The starting design is a 114-residue nanobody that sits against helices and loops of a ketosteroid isomerase homolog from Jiangella, mainly through its CDR2. Every binding effect described here is a prediction, since structures and outcomes alike are computed rather than measured.

Target sequence: MDTTEITALLDARSAAIHAKDLDRLMSFYADDIVYFDVVPPLFYAGADAMRDRFADWFARWSGPIGQQTEDVHVEDGGDVAVVRMLIRTSGTLATGREVGYWVRATDGLRRGAGGWTIAHEHVSLPVEFPQGTAAMHLVPGG

Starting nanobody: QVQLVESGGGLVQAGGSLRLSCAASGSDISNIPMGWYRQAPGKQRELVAAIYLYGYTDYADSVKGRFTLSRDNAKNTVYLQMNSLKPEDTAVYYCNVVRSDSYWGQGTQVTVSS

Numbering is sequential along each chain and follows no antibody scheme. In the binder's CDR2, Tyr52, Leu53 and Tyr56 cover a target helix bearing Asp56, Ala59 and Arg60. Binder Tyr54 rests against target Pro40, Pro41 and Tyr44, and binder Asp58 engages target Thr95 and Arg97. Framework Leu47 lies against target Ala94 and Thr95, while Arg99 of CDR3 reaches target Ser62. Each variant is compared with the best design so far, called the reference.

The predicted result of Tyr52 to Met with Asp58 to Tyr is a large setback. In the reference, Tyr52 spans target Asp56, Ala59 and Arg60, while Asp58 hydrogen-bonds to target Thr95 and forms a salt bridge with Arg97. The variant cannot be placed reliably, and the loss of either the ring or the charge could be responsible.

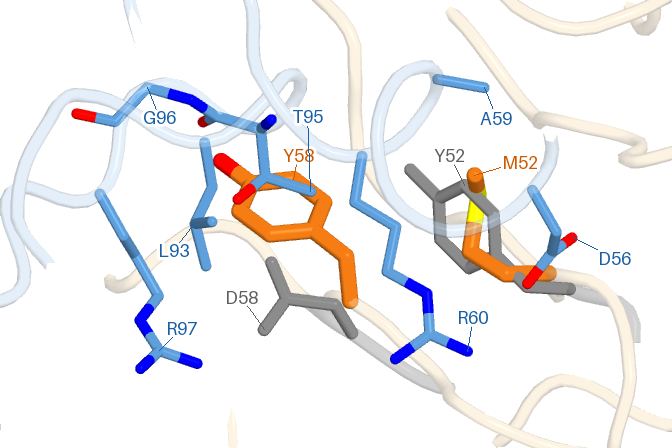
Tyr52 to Met and Asp58 to Tyr overlaid on the reference pose near target Asp56, Arg60, Thr95 and Arg97, with old side chains gray, new ones orange and target residues blue. Only one of the repeated predictions is pictured each time, with dashes for its possible hydrogen bonds; the text follows the consensus of the predictions, so the two can differ.

Consider Tyr54 to Ile. Relative to the reference, predicted affinity is sharply lowered. The tyrosine lies against target Pro40, Pro41 and Tyr44, whereas isoleucine yields no dependable binding geometry. Aromatic rings stack well on prolines, and a shorter, branched side chain probably cannot supply that flat surface.

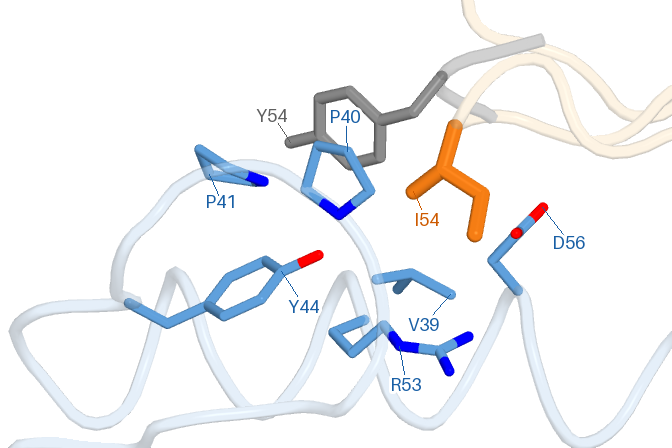
Tyr54 to Ile beside target Pro40, Pro41 and Tyr44.

In silico, the affinity of the variant combining Tyr59 to Asp and Arg99 to Phe declines steeply. Binder Tyr59 only grazes target Thr95 and Arg97, and Arg99 leans on target Ser62. With no credible pose for the variant, these modest contacts do not explain so large a loss.

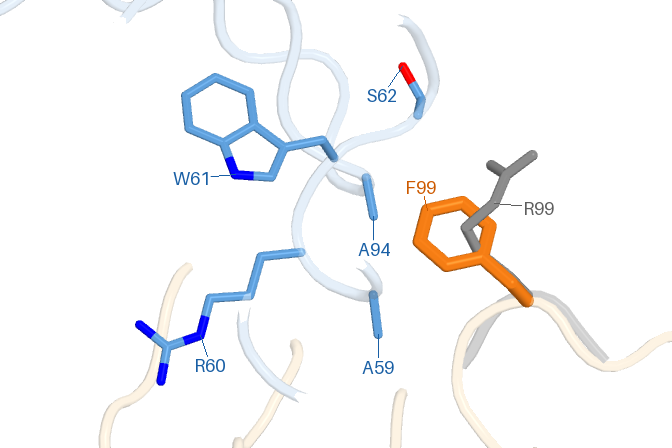
Arg99 to Phe overlaid on the reference pose near target Ala59, Trp61 and Ser62.

With Tyr56 to Val and Arg99 to Gln, modelled binding comes out stronger than for the reference. Valine keeps the tyrosine's contact with target Arg60 using less bulk. Glutamine trades the contact with target Ser62 for hydrogen bonding to the backbone of Ala59 and Trp61, a role well suited to an amide. Either replacement may account for the gain, and both are carried forward.

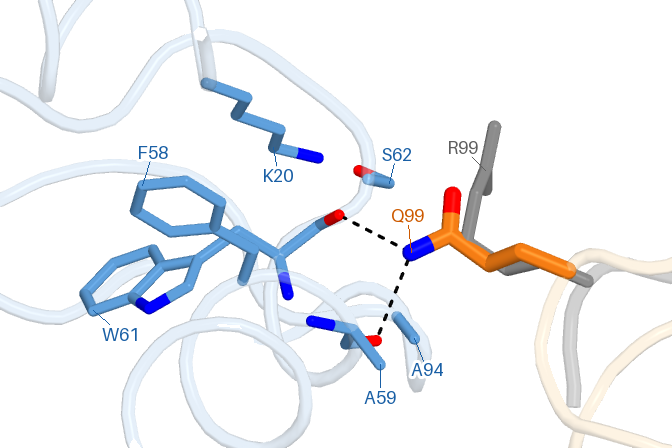
Arg99 to Gln beside target Ala59, Trp61 and Ser62.

Predicted affinity for the Asp58 to Ser variant goes down substantially. No convincing complex emerges. Serine can form hydrogen bonds, but it is short and neutral, so it may not reach target Thr95 and cannot replace the salt bridge to Arg97.

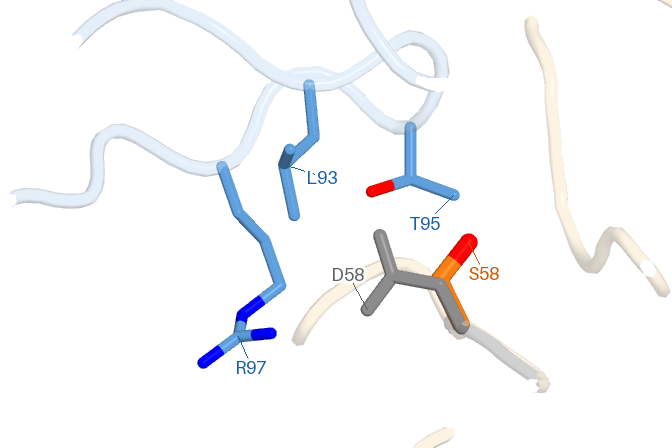
Asp58 to Ser overlaid on the reference pose near target Leu93, Thr95 and Arg97.

For Tyr59 to Ser, the prediction amounts to a roughly neutral change, and the reference stands. Serine, like tyrosine, merely brushes target Thr95 and Arg97, which suggests that this ring contributes little to the interface.

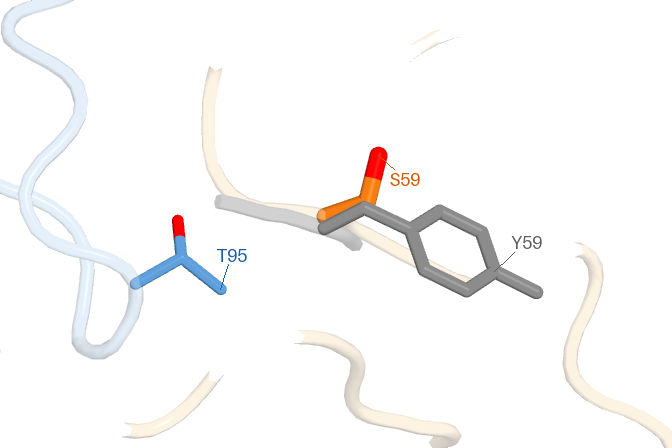
Tyr59 to Ser beside target Thr95.

Consider Asp58 to Glu together with Tyr59 to Asn. Computed affinity is lowered relative to the reference. Glutamate pairs with target Arg60 and gives up the aspartate's contacts with Thr95 and Arg97. Binder Asn59 only skims target Thr95, and framework Asp61 no longer rests on target Arg97. The longer acid may fit less well despite keeping the charge, although its effect is not isolated.

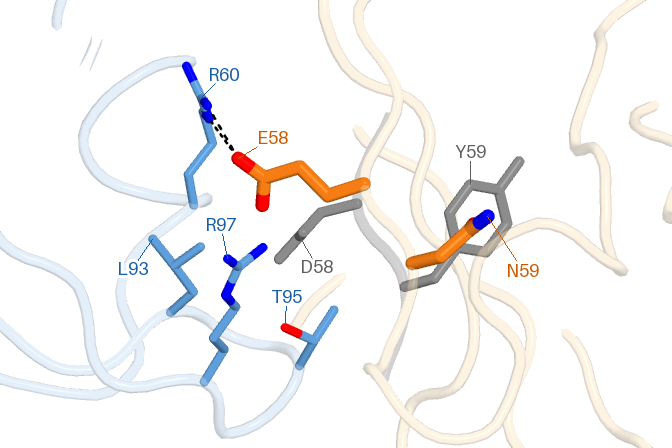
Asp58 to Glu and Tyr59 to Asn beside target Arg60, Thr95 and Arg97.

In silico, the variant carrying Pro33 to Leu, Leu53 to Met and Val98 to Glu falls far below the reference in affinity. Beforehand, binder Pro33 touches target Ala59, Leu53 has packing and a backbone hydrogen bond with target Asp56, and Val98 lies at the fringe of target Ala94 and Ala59. The variant has no trustworthy pose, so the cause cannot be assigned.

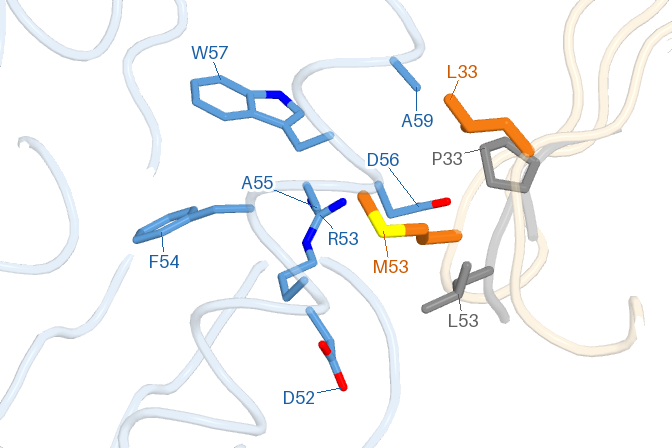
Pro33 to Leu and Leu53 to Met overlaid on the reference pose near target Asp52, Asp56 and Ala59.

With Asp58 to Asn, predicted binding comes out much weaker. Asparagine has nearly the shape of aspartate and could in principle still hydrogen-bond to target Thr95, yet the binder finds no reliable placement. Together with the serine result, this suggests that negative charge near target Arg97 matters.

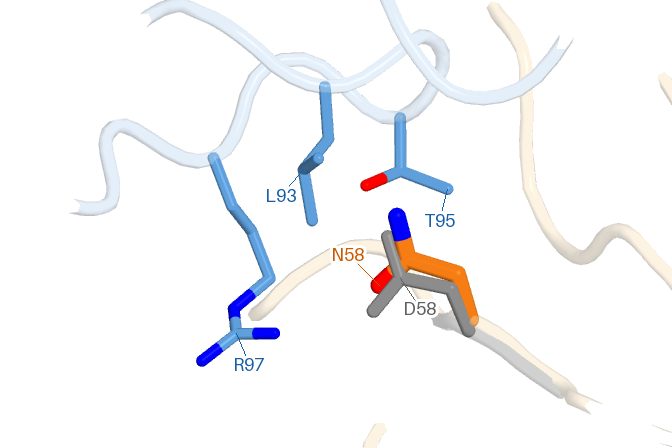
Asp58 to Asn overlaid on the reference pose near target Leu93, Thr95 and Arg97.

Predicted affinity for the variant with Pro33 to Arg and Tyr52 to Arg drops sharply. Both original rings lie against target Ala59, and the tyrosine also meets target Asp56 and Arg60. Long, positive side chains may crowd this patch or repel Arg60, but the variant's pose is too uncertain to tell.

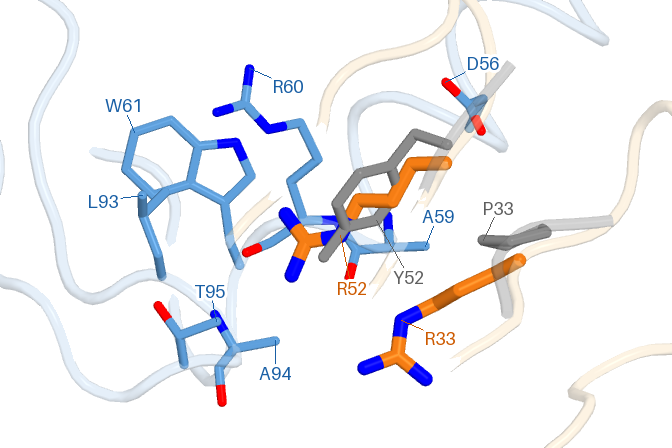
Pro33 to Arg and Tyr52 to Arg overlaid on the reference pose near target Asp56, Ala59 and Arg60.

The computed result of Leu53 to Arg is a large improvement, and this variant becomes the reference. Arginine retains the packing and backbone hydrogen bond with target Asp56 and adds a salt bridge to target Asp52, a likely source of the gain. Its neighbours also adjust. Binder Tyr54 leaves target Pro40 and gains contact with Asp52 and Asp56, while binder Asp58 releases target Thr95 and pairs with Arg60.

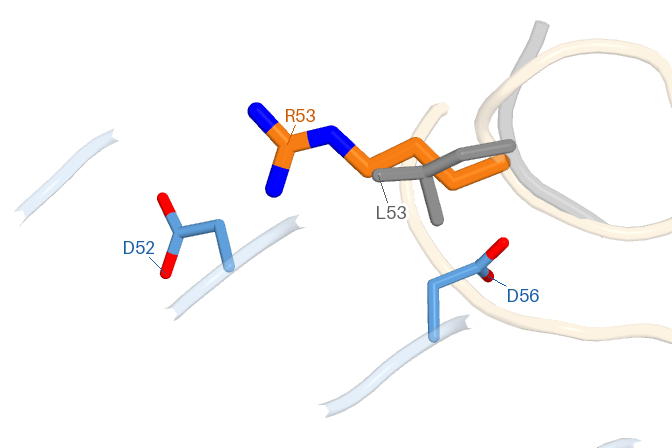
Leu53 to Arg beside target Asp52 and Asp56.

Consider Tyr54 to Val, Asp58 to Asn and Tyr59 to Trp together. Expected affinity is greatly lowered. The variant, which has no well-defined pose, lacks both the ring that meets target Pro41, Tyr44, Asp52, Arg53 and Asp56 and the charge that pairs with target Arg60. This agrees with the earlier single replacements at binder positions 54 and 58, though the tryptophan may also contribute.

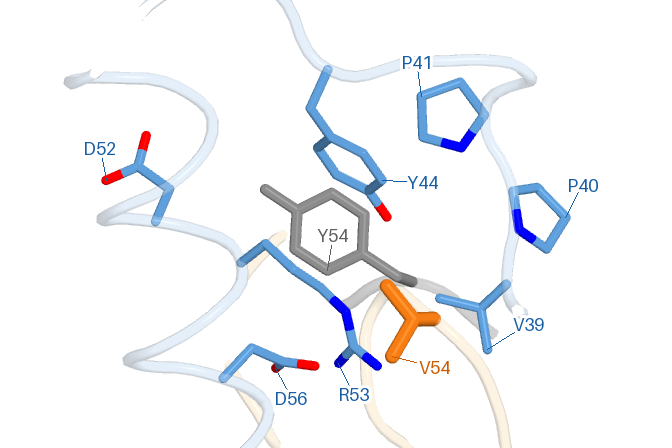
Tyr54 to Val overlaid on the reference pose near target Pro41, Tyr44, Asp52 and Asp56.

In silico, the affinity of the Val56 to Tyr variant declines steeply. The restored tyrosine contacts target Arg60 as valine does, and binder Arg53 gains packing against target Asp52, but binder Tyr54 loses contact with target Asp52 and Asp56. The larger side chain plausibly disturbs the seating of Tyr54. Valine is thus favored in this background, and may have contributed to the earlier gain alongside Gln99.

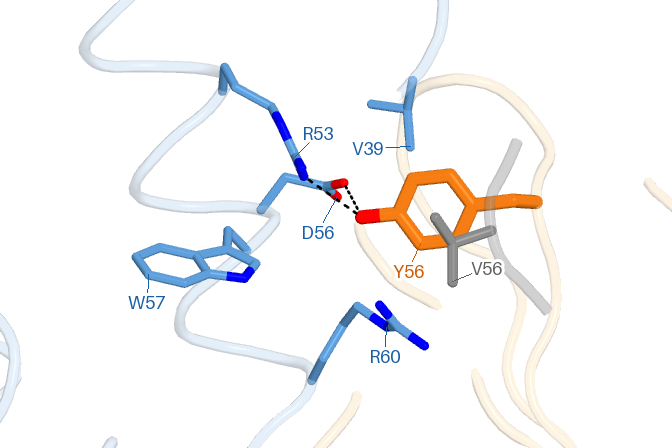
Val56 to Tyr beside target Val39, Arg53, Asp56 and Arg60.

With Tyr52 to Phe, Arg53 to Met and Gln99 to Gly, modelled binding comes out far weaker. Phenylalanine keeps target Ala59 and Arg60 but loses Asp56. Methionine holds target Asp56 but cannot form the salt bridge to Asp52, from which binder Tyr54 also withdraws. Glycine forfeits the hydrogen bonding to the target backbone. The lost polar interactions are a plausible cause, although the replacements are not separated here.

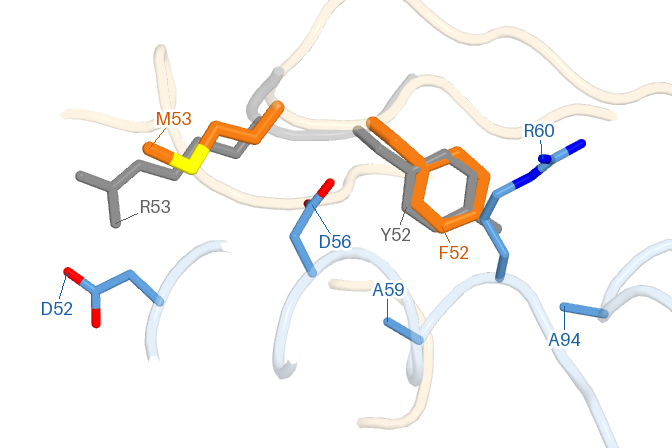
Tyr52 to Phe and Arg53 to Met beside target Asp52, Asp56, Ala59 and Arg60.

Predicted affinity for the variant with Asp28 to Asn, Ile32 to Lys and Tyr52 to Phe goes up, and all three replacements are kept. Phenylalanine covers target Asp56, Ala59 and Arg60 just as tyrosine does, so the hydroxyl appears dispensable, and binder Asp58 gains packing against target Arg60. Neither CDR1 position makes a persistent target contact before or after. Their shift toward positive charge might suit this acidic target, but the contacts do not establish the source of the gain.

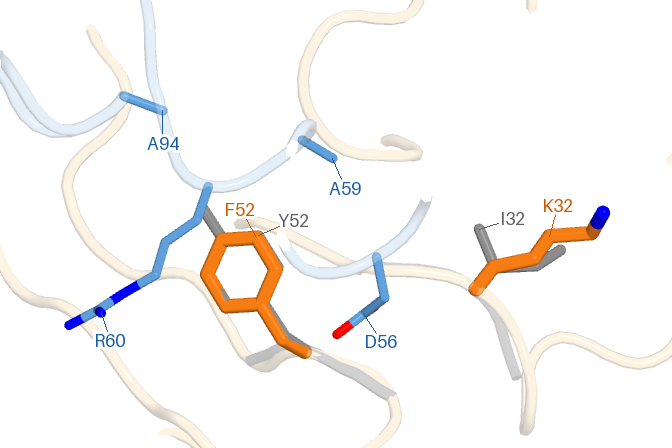
Tyr52 to Phe and Ile32 to Lys, shown with target Asp56, Ala59, Arg60 and Ala94.

This variant is the best overall and is predicted to bind far better than the start, with a confidently modelled interface. It carries Asp28 to Asn, Ile32 to Lys, Tyr52 to Phe, Leu53 to Arg, Tyr56 to Val and Arg99 to Gln.

Final nanobody: QVQLVESGGGLVQAGGSLRLSCAASGSNISNKPMGWYRQAPGKQRELVAAIFRYGVTDYADSVKGRFTLSRDNAKNTVYLQMNSLKPEDTAVYYCNVVQSDSYWGQGTQVTVSS

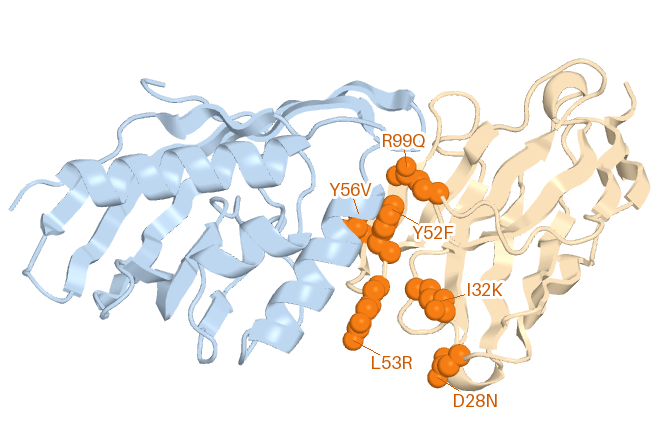
The final complex, with the target pale blue, the binder pale orange and side chains that differ from the start as orange spheres.

Against this target, the predictions favor an interface carried by CDR2. Binder position 52 suits an aromatic ring over target Ala59 and Arg60, and position 53 an arginine that reaches target Asp52. Position 54 favors tyrosine against target Pro41 and Tyr44, position 56 a compact valine, and position 58 an aspartate near target Arg60 and Arg97. Glutamine at binder position 99 adds hydrogen bonding to the target backbone, although its benefit is never isolated, and position 59 tolerates serine. The changes to avoid are a branched aliphatic residue at 54, a bulky ring at 56 and loss of the negative charge at 58. On the weaker evidence of combined replacements, it is also prudent to keep binder Pro33, retain the ring at 52 and avoid lengthening the acid at 58.